# A minibinder on the helical face of a GatB/YqeY protein

The binder covers a mostly helical surface of a GatB/YqeY domain-containing protein from Bacillota, where methionines, aromatic rings and a leucine lie among many charged side chains. The binder's second helix runs along this face, while its first helix meets an adjoining loop.

Target sequence: MILEQLKEKMKESMKAKDKFTLTTVRMTINKLQQKSKELGRDLNEAEEIDVLTKEVKQRKDAVKMFDREDLIEQYEKEVKIIEQYLPEQMSEEEVMKLVNEKCQAEELSGPQDMGKAMKTIMPLVKGKADGNMVKECVSRVLKG

Starting minibinder, 85 residues: MSLEDKVRELAEILEKLTSGYRKGVDPATEEFVSALETFKERAQVLREEGFDEEDIQERLSRLEDIADELFELAERVKKERKEAQ

Backbone model:
């Protein structure tokens, strides 16, 4: 379970006096525990992945409000820490390959098929790729 | 980075968001709301880190009040857009 891995990382970070990692891990644990309280039960692994995926997306969106390089780098470092507990992330190249294959197989083309393409692709990349990057990849493939 | 420095950084984030709104940034966007959400996450950890520091707790409370006002503003903008449709 991801929660148990994060609790172990918290202990490790405290012993190493790694305050940055400790703060990031505590924010993530707090969100997992908040979601568990909302549901009234422990999370399963898929639900844990959904929480962490949201935390990553929120940080990637939030940095768009900032122009300070040090703050942007801080948020990006937090994303990399959180992503360590998600399934192996797909590169943009890997996502483009998948999108090309699925759009060709489903005979999807043009911007009118964006919705169909996203419905086909998103389940395959959930937790493995940034949703905005996936959307850009799909848009590119449908255009050409 | 000290706890005091971390609290100052939070204040700078809120000032950036407040200033952005005054300059026409849409507070109902995912980017703006996400910045507020991550702010609340950071503030909560800092409350835990500085639990026995009364000055820090008071400063965090003032910052969270400002953030709550920005959340209410975002909700108001969303509601006004739905009513205009």
């Amino acid at each position: 379970m991801i929660l148990e891995q994060l609790k172990e990382k918290m202990k490790e970070s405290m012993k190493a006096k790694d305050k940055f990692t400790l703060t990031t891990v505590r924010m993530t644990i707090n969100k997992l525990q908040q979601k568990s309280k909302e549901l009234g039960r422990d999370l399963n692994e898929a639900e844990e992945i959904d929480v962490l995926t949201k935390e990553v997306k929120q940080r990637k969106d939030a940095v768009k409000m900032f122009d300070r390089e040090d703050l942007i780098e801080q948020y990006e470092k937090e994303v990399k820490i959180i992503e360590q507990y998600l399934p192996e992330q797909m590169s943009e190249e890997e996502v483009m390959k998948l999108v090309n294959e699925k759009c060709q197989a489903e005979e999807l083309s043009g911007p009118q098929d964006m919705g169909k393409a996203m419905k086909t692709i998103m389940p395959l990349v959930k937790g493995k790729a940034d949703g905005n990057m996936v959307k850009e990849c799909v848009s590119r493939v449908l255009k050409g | 980075m000290s706890l005091e420095d971390k609290v100052r950084e939070l204040a700078e984030i809120l000032e950036k968001l407040t200033s952005g709104y005054r300059k026409g940034v849409d507070p109902a966007t995912e980017e703006f709301v996400s910045a507020l959400e991550t702010f609340k996450e950071r503030a909560q950890v800092l409350r835990e880190e500085g639990f026995d520091e009364e000055d820090i707790q008071e400063r965090l409370s003032r910052l969270e009040d400002i953030a709550d006002e920005l959340f209410e503003l975002a909700e108001r903008v969303k509601k006004e857009r739905k009513e205009a449709q």

All structures and binding effects here are computed rather than measured. Each round makes swaps in the binder and compares the result with the best design so far, the reference.

## Along the second helix

Phe32Trp + Arg42Ile modifies the starting binder, and its predicted affinity falls steeply. Phe32 rests against target Met65, while Arg42 pairs with target Glu78 and hydrogen-bonds to target Tyr75. Isoleucine can supply neither polar link, but the variant has no reliable placement, and either swap could be responsible.

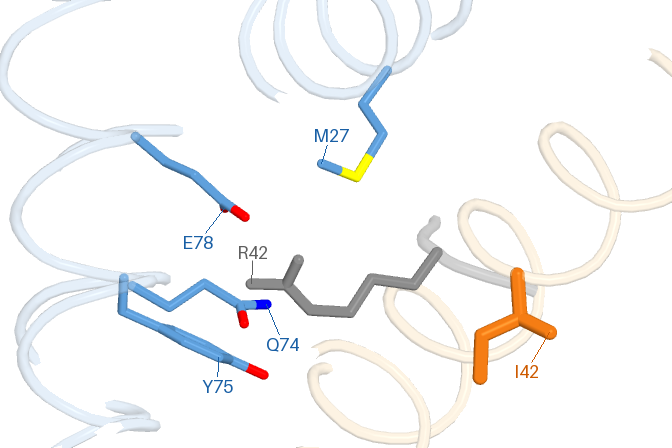
Arg42Ile overlaid on the earlier pose, with the old side chain gray, the new one orange and target Met27, Gln74, Tyr75 and Glu78 blue. The close-ups each come from a single predicted structure, whose polar contacts are dashed; a bond that most other predictions lack is treated as absent in the text.

Computed against the reference, Thr38Met + Glu41Val is negative for binding. Met38 reaches target Ala62 but gives up threonine's contacts with target Gln58 and Tyr75. Val41 still touches target Met27, yet loses the salt bridge to target Arg59, a plausible cost.

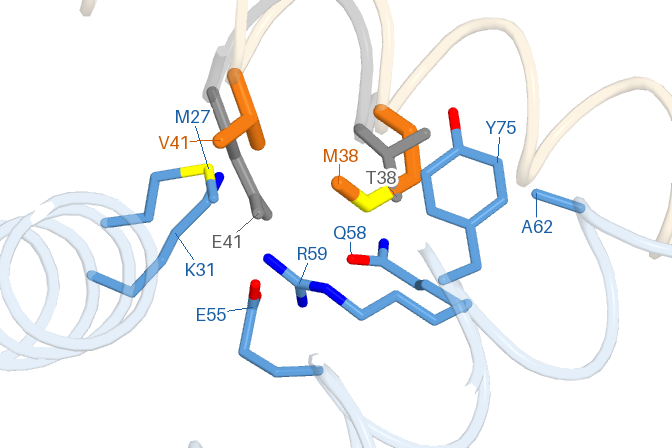
Thr38Met + Glu41Val with target Met27, Lys31, Gln58, Arg59, Ala62 and Tyr75.

Against the reference, Thr38Val + Asp65Ala likely wins on binding, and both swaps carry forward. Valine keeps threonine's branched shape and its target neighbours Gln58, Arg59 and Tyr75, without the hydrogen bond to that tyrosine. Shape may matter more here than the hydroxyl, though Ala65, off the interface on the third helix, could also contribute.

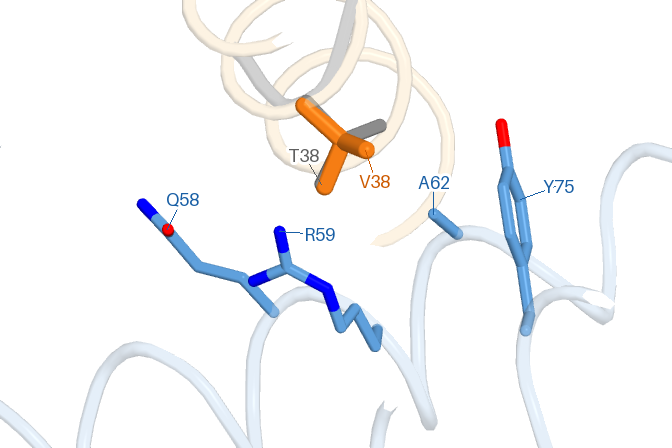
Thr38Val among target Gln58, Arg59, Ala62 and Tyr75.

With Glu31Pro + Glu37Lys, modelled affinity drops sharply. Glu31 lies against target Asp61, Lys64 and Met65, and Glu37 against target Gln58. No trustworthy complex emerges to show what the replacements do.

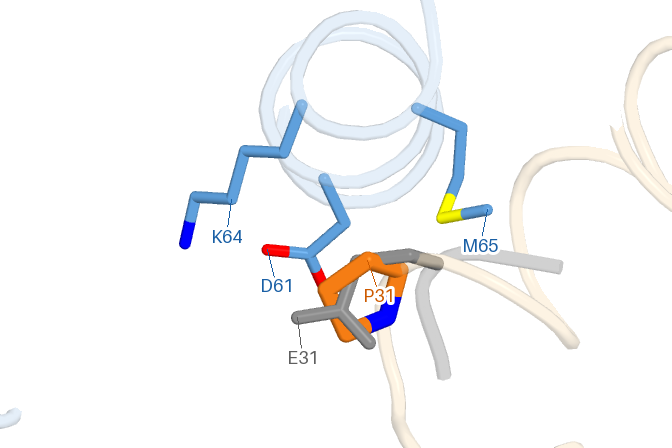
Glu31Pro beside target Asp61, Lys64 and Met65.

Val38Thr + Glu41Asp + Glu48Ile computes as strongly negative for binding, leaving the binder's position uncertain. The shorter Asp41 may struggle to reach target Arg59, and isoleucine cannot reproduce Glu48's salt bridge to target Arg26 or its hydrogen bond to target Asn30.

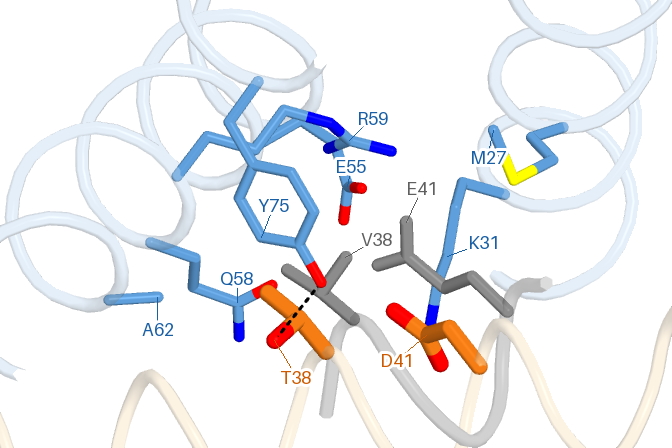
Val38Thr + Glu41Asp with target Met27, Lys31, Gln58, Arg59 and Tyr75.

Met1Ser + Glu49Asp likely beats the reference on binding and takes its place. Glu49 only grazes target Arg26, whereas Asp49 forms a salt bridge with it, suggesting that the shorter acid sits better. Ser1 drops methionine's faint contact with target Lys19, and its share in the gain is unresolved.

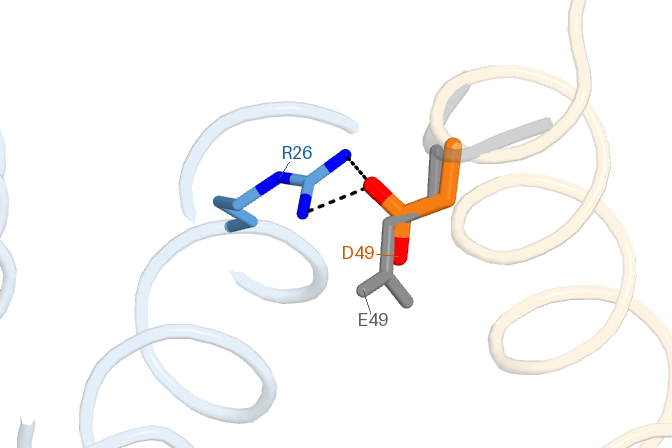
Glu49Asp beside target Arg26.

## The first two helices and the patch around target Met65

Leu17Trp + Glu31Gln + Phe32Met alters the binder next, and predicted affinity plunges. Trp17 loses leucine's hold on target Met65 and Phe66, Met32 merely brushes target Met65, and Gln31 lacks the salt bridge to target Lys64. The binder shifts, and its first helix also lets go of target Arg68 and Leu71.

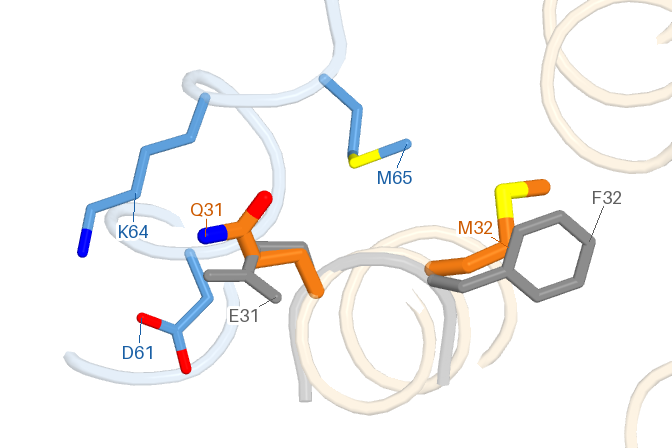
Glu31Gln + Phe32Met beside target Asp61, Lys64 and Met65.

The computed outcome of Val7Leu + Gly50Ala is negative for binding. Neither position steadily touches the target before or after, yet Ile13 loses target Leu71 and Glu31 its salt bridge to target Lys64. The effect seems indirect, and the contacts do not reveal its cause.

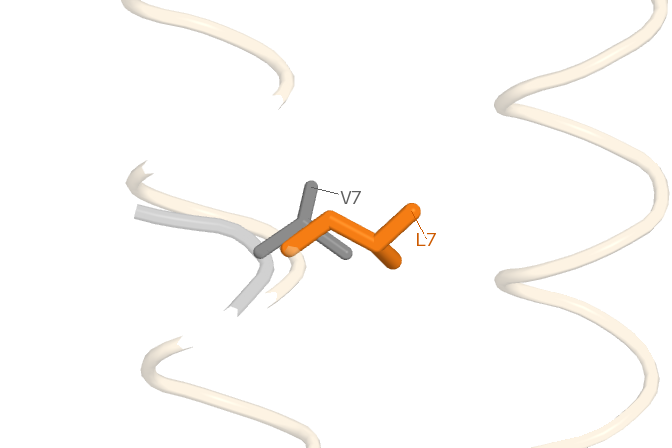
Val7Leu, with no target residue near enough to draw.

Against the reference, Glu31Tyr + Ala35Val + Glu48Asp likely loses heavily on binding, with no dependable docking. Ala35 nestles against target Ala62, Met65 and Phe66, where valine may be too bulky. Tyr31 removes the charge facing target Lys64, and Asp48 shortens the reach toward target Arg26.

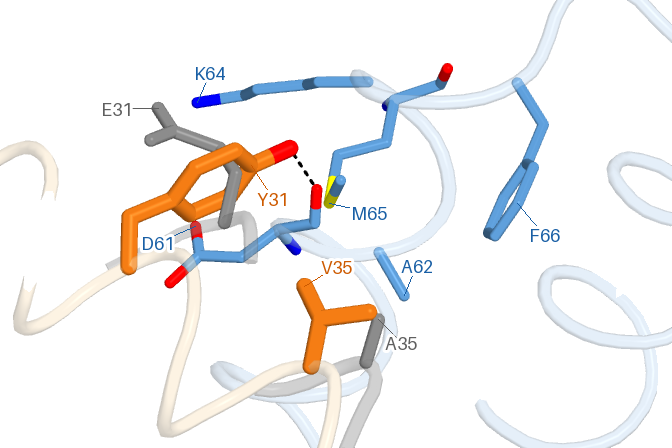
Glu31Tyr + Ala35Val with target Asp61, Ala62, Lys64, Met65 and Phe66.

Under Glu12Asn + Glu41Val, expected affinity falls a long way and the binder cannot be placed reliably. The swaps remove the acids paired with target Arg68 and Arg59, respectively. Both rounds containing Val41 lose, hinting that Glu41 matters, though neither isolates it.

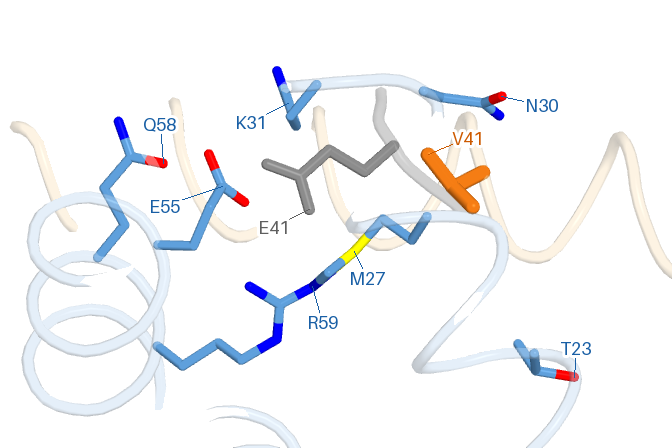
Glu41Val with target Met27, Lys31, Glu55 and Arg59.

Computed against the reference, Glu31Phe + Glu37Gln is strongly negative for binding. Phenylalanine cannot keep the salt bridge to target Lys64, and Gln37 neutralises the side chain beside target Gln58. The modelled complex is too uncertain to say which matters.

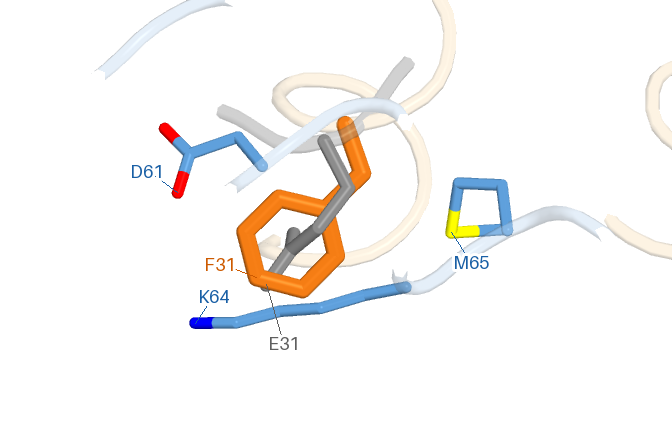
Glu31Phe beside target Asp61, Lys64 and Met65.

Lys16Ile + Glu30Asp + Glu31Pro likely wins on binding, and becomes the reference. Ile16 stays against target Phe66 without lysine's salt bridge to target Asp67, while Asp30 gains one to target Lys57. Pro31 touches target Lys64 and Met65, giving up the ion pair with that lysine but removing an acid near target Asp61. Proline often suits the start of a helix, so its earlier loss may reflect the accompanying Glu37Lys or the different background.

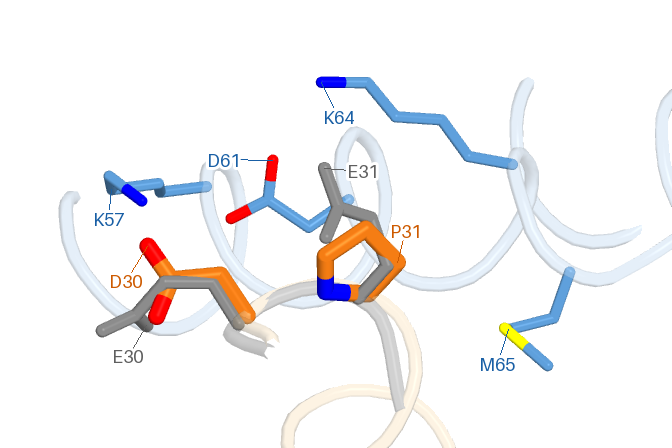
Glu30Asp + Glu31Pro with target Lys57, Asp61, Lys64 and Met65.

Pro31Glu + Ser34Arg + Glu49 restored through Asp49Glu sends predicted affinity far down, with no settled binding position. Two swaps undo retained changes. The other puts a long, charged side chain where little Ser34 fits against target Gln58, Asp61 and Ala62, which may crowd the helices apart.

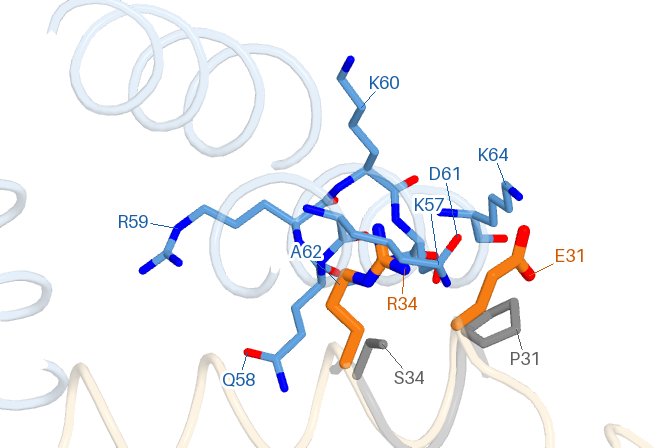
Pro31Glu + Ser34Arg overlaid on the earlier pose, with target Gln58, Asp61, Ala62 and Lys64.

## Around target Phe66 and Tyr75

Ile13Phe + Asp30Glu + Arg81Ala computes as negative for binding. Phe13 keeps target Phe66 but trades target Leu71 for Tyr75. Glu30 loses the salt bridge to target Lys57 while remaining near the like-charged target Asp61, probably a poor bargain. Position 81 stays off the interface.

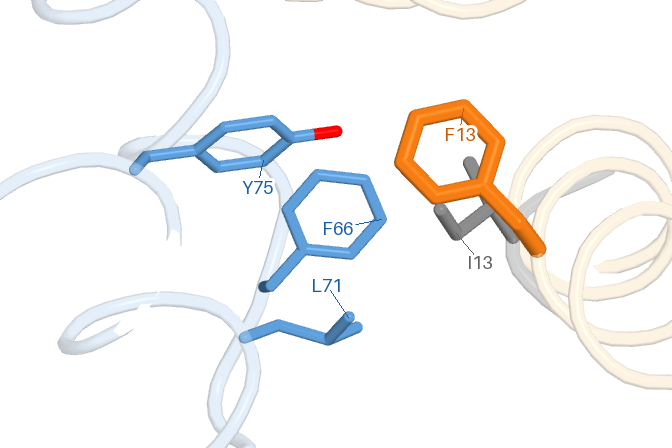
Ile13Phe among target Phe66, Leu71 and Tyr75.

Against the reference, Ile13Tyr + Val38Trp + Arg42Met likely loses by a wide margin on binding. Large rings may not fit where Ile13 meets target Phe66 and Val38 meets target Tyr75, and methionine cannot form a salt bridge with target Glu78. Without a credible complex, these remain inferences.

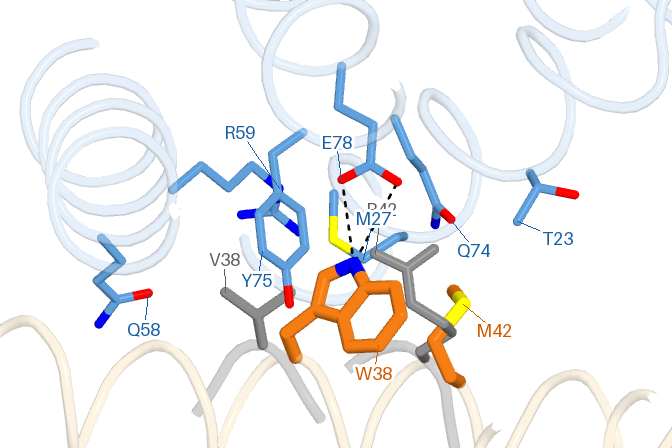
Val38Trp + Arg42Met with target Met27, Gln58, Arg59, Tyr75 and Glu78.

With Glu12Gln + Leu17Phe, modelled affinity falls. Phe17 touches target Phe66 as well as Met65, but Gln12 loses the salt bridge to target Arg68, and Asp30 parts from target Lys57. The added nonpolar contact apparently does not make up for those losses.

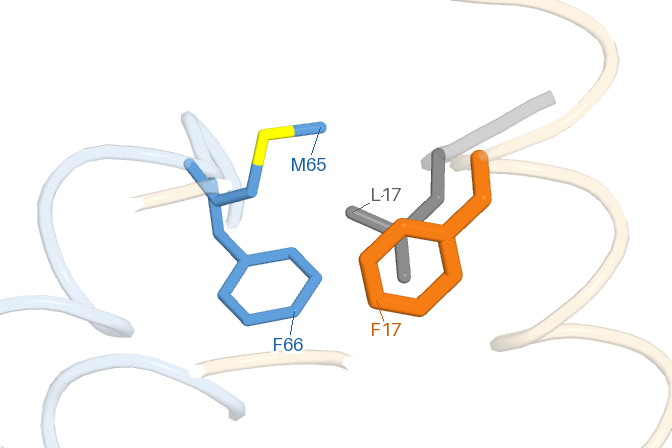
Leu17Phe beside target Met65 and Phe66.

## The whole interface

The best design carries Met1Ser + Lys16Ile + Glu30Asp + Glu31Pro + Thr38Val + Glu49Asp + Asp65Ala and is predicted to bind far better than the start.

Final sequence: SSLEDKVRELAEILEILTSGYRKGVDPATDPFVSALEVFKERAQVLREDGFDEEDIQERLSRLEAIADELFELAERVKKERKEAQ

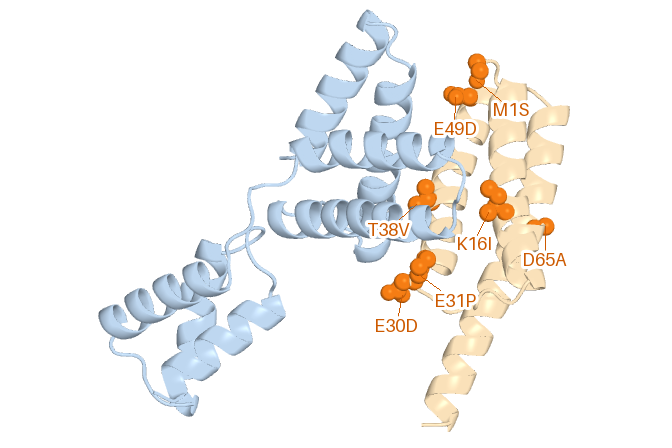
The final complex, with the target pale blue, the binder pale orange and side chains that differ from the start as orange spheres.

The predictions favor compact side chains at the centre, with binder Ser34, Ala35 and Val38 covering target Gln58, Ala62 and Tyr75. Alongside, nonpolar Ile13, Ile16, Leu17, Pro31 and Phe32 cover target Met65, Phe66 and Leu71.

They also favor complementary charges of suitable length: Glu12 for target Arg68, Asp30 for target Lys57, Glu41 for target Arg59, Arg42 for target Glu78, and Glu48 and Asp49 for target Arg26. Because every round combines swaps, each preference is tentative. Taken together, the predictions argue against removing those charges or adding bulk at binder positions 13, 17, 34, 35 and 38.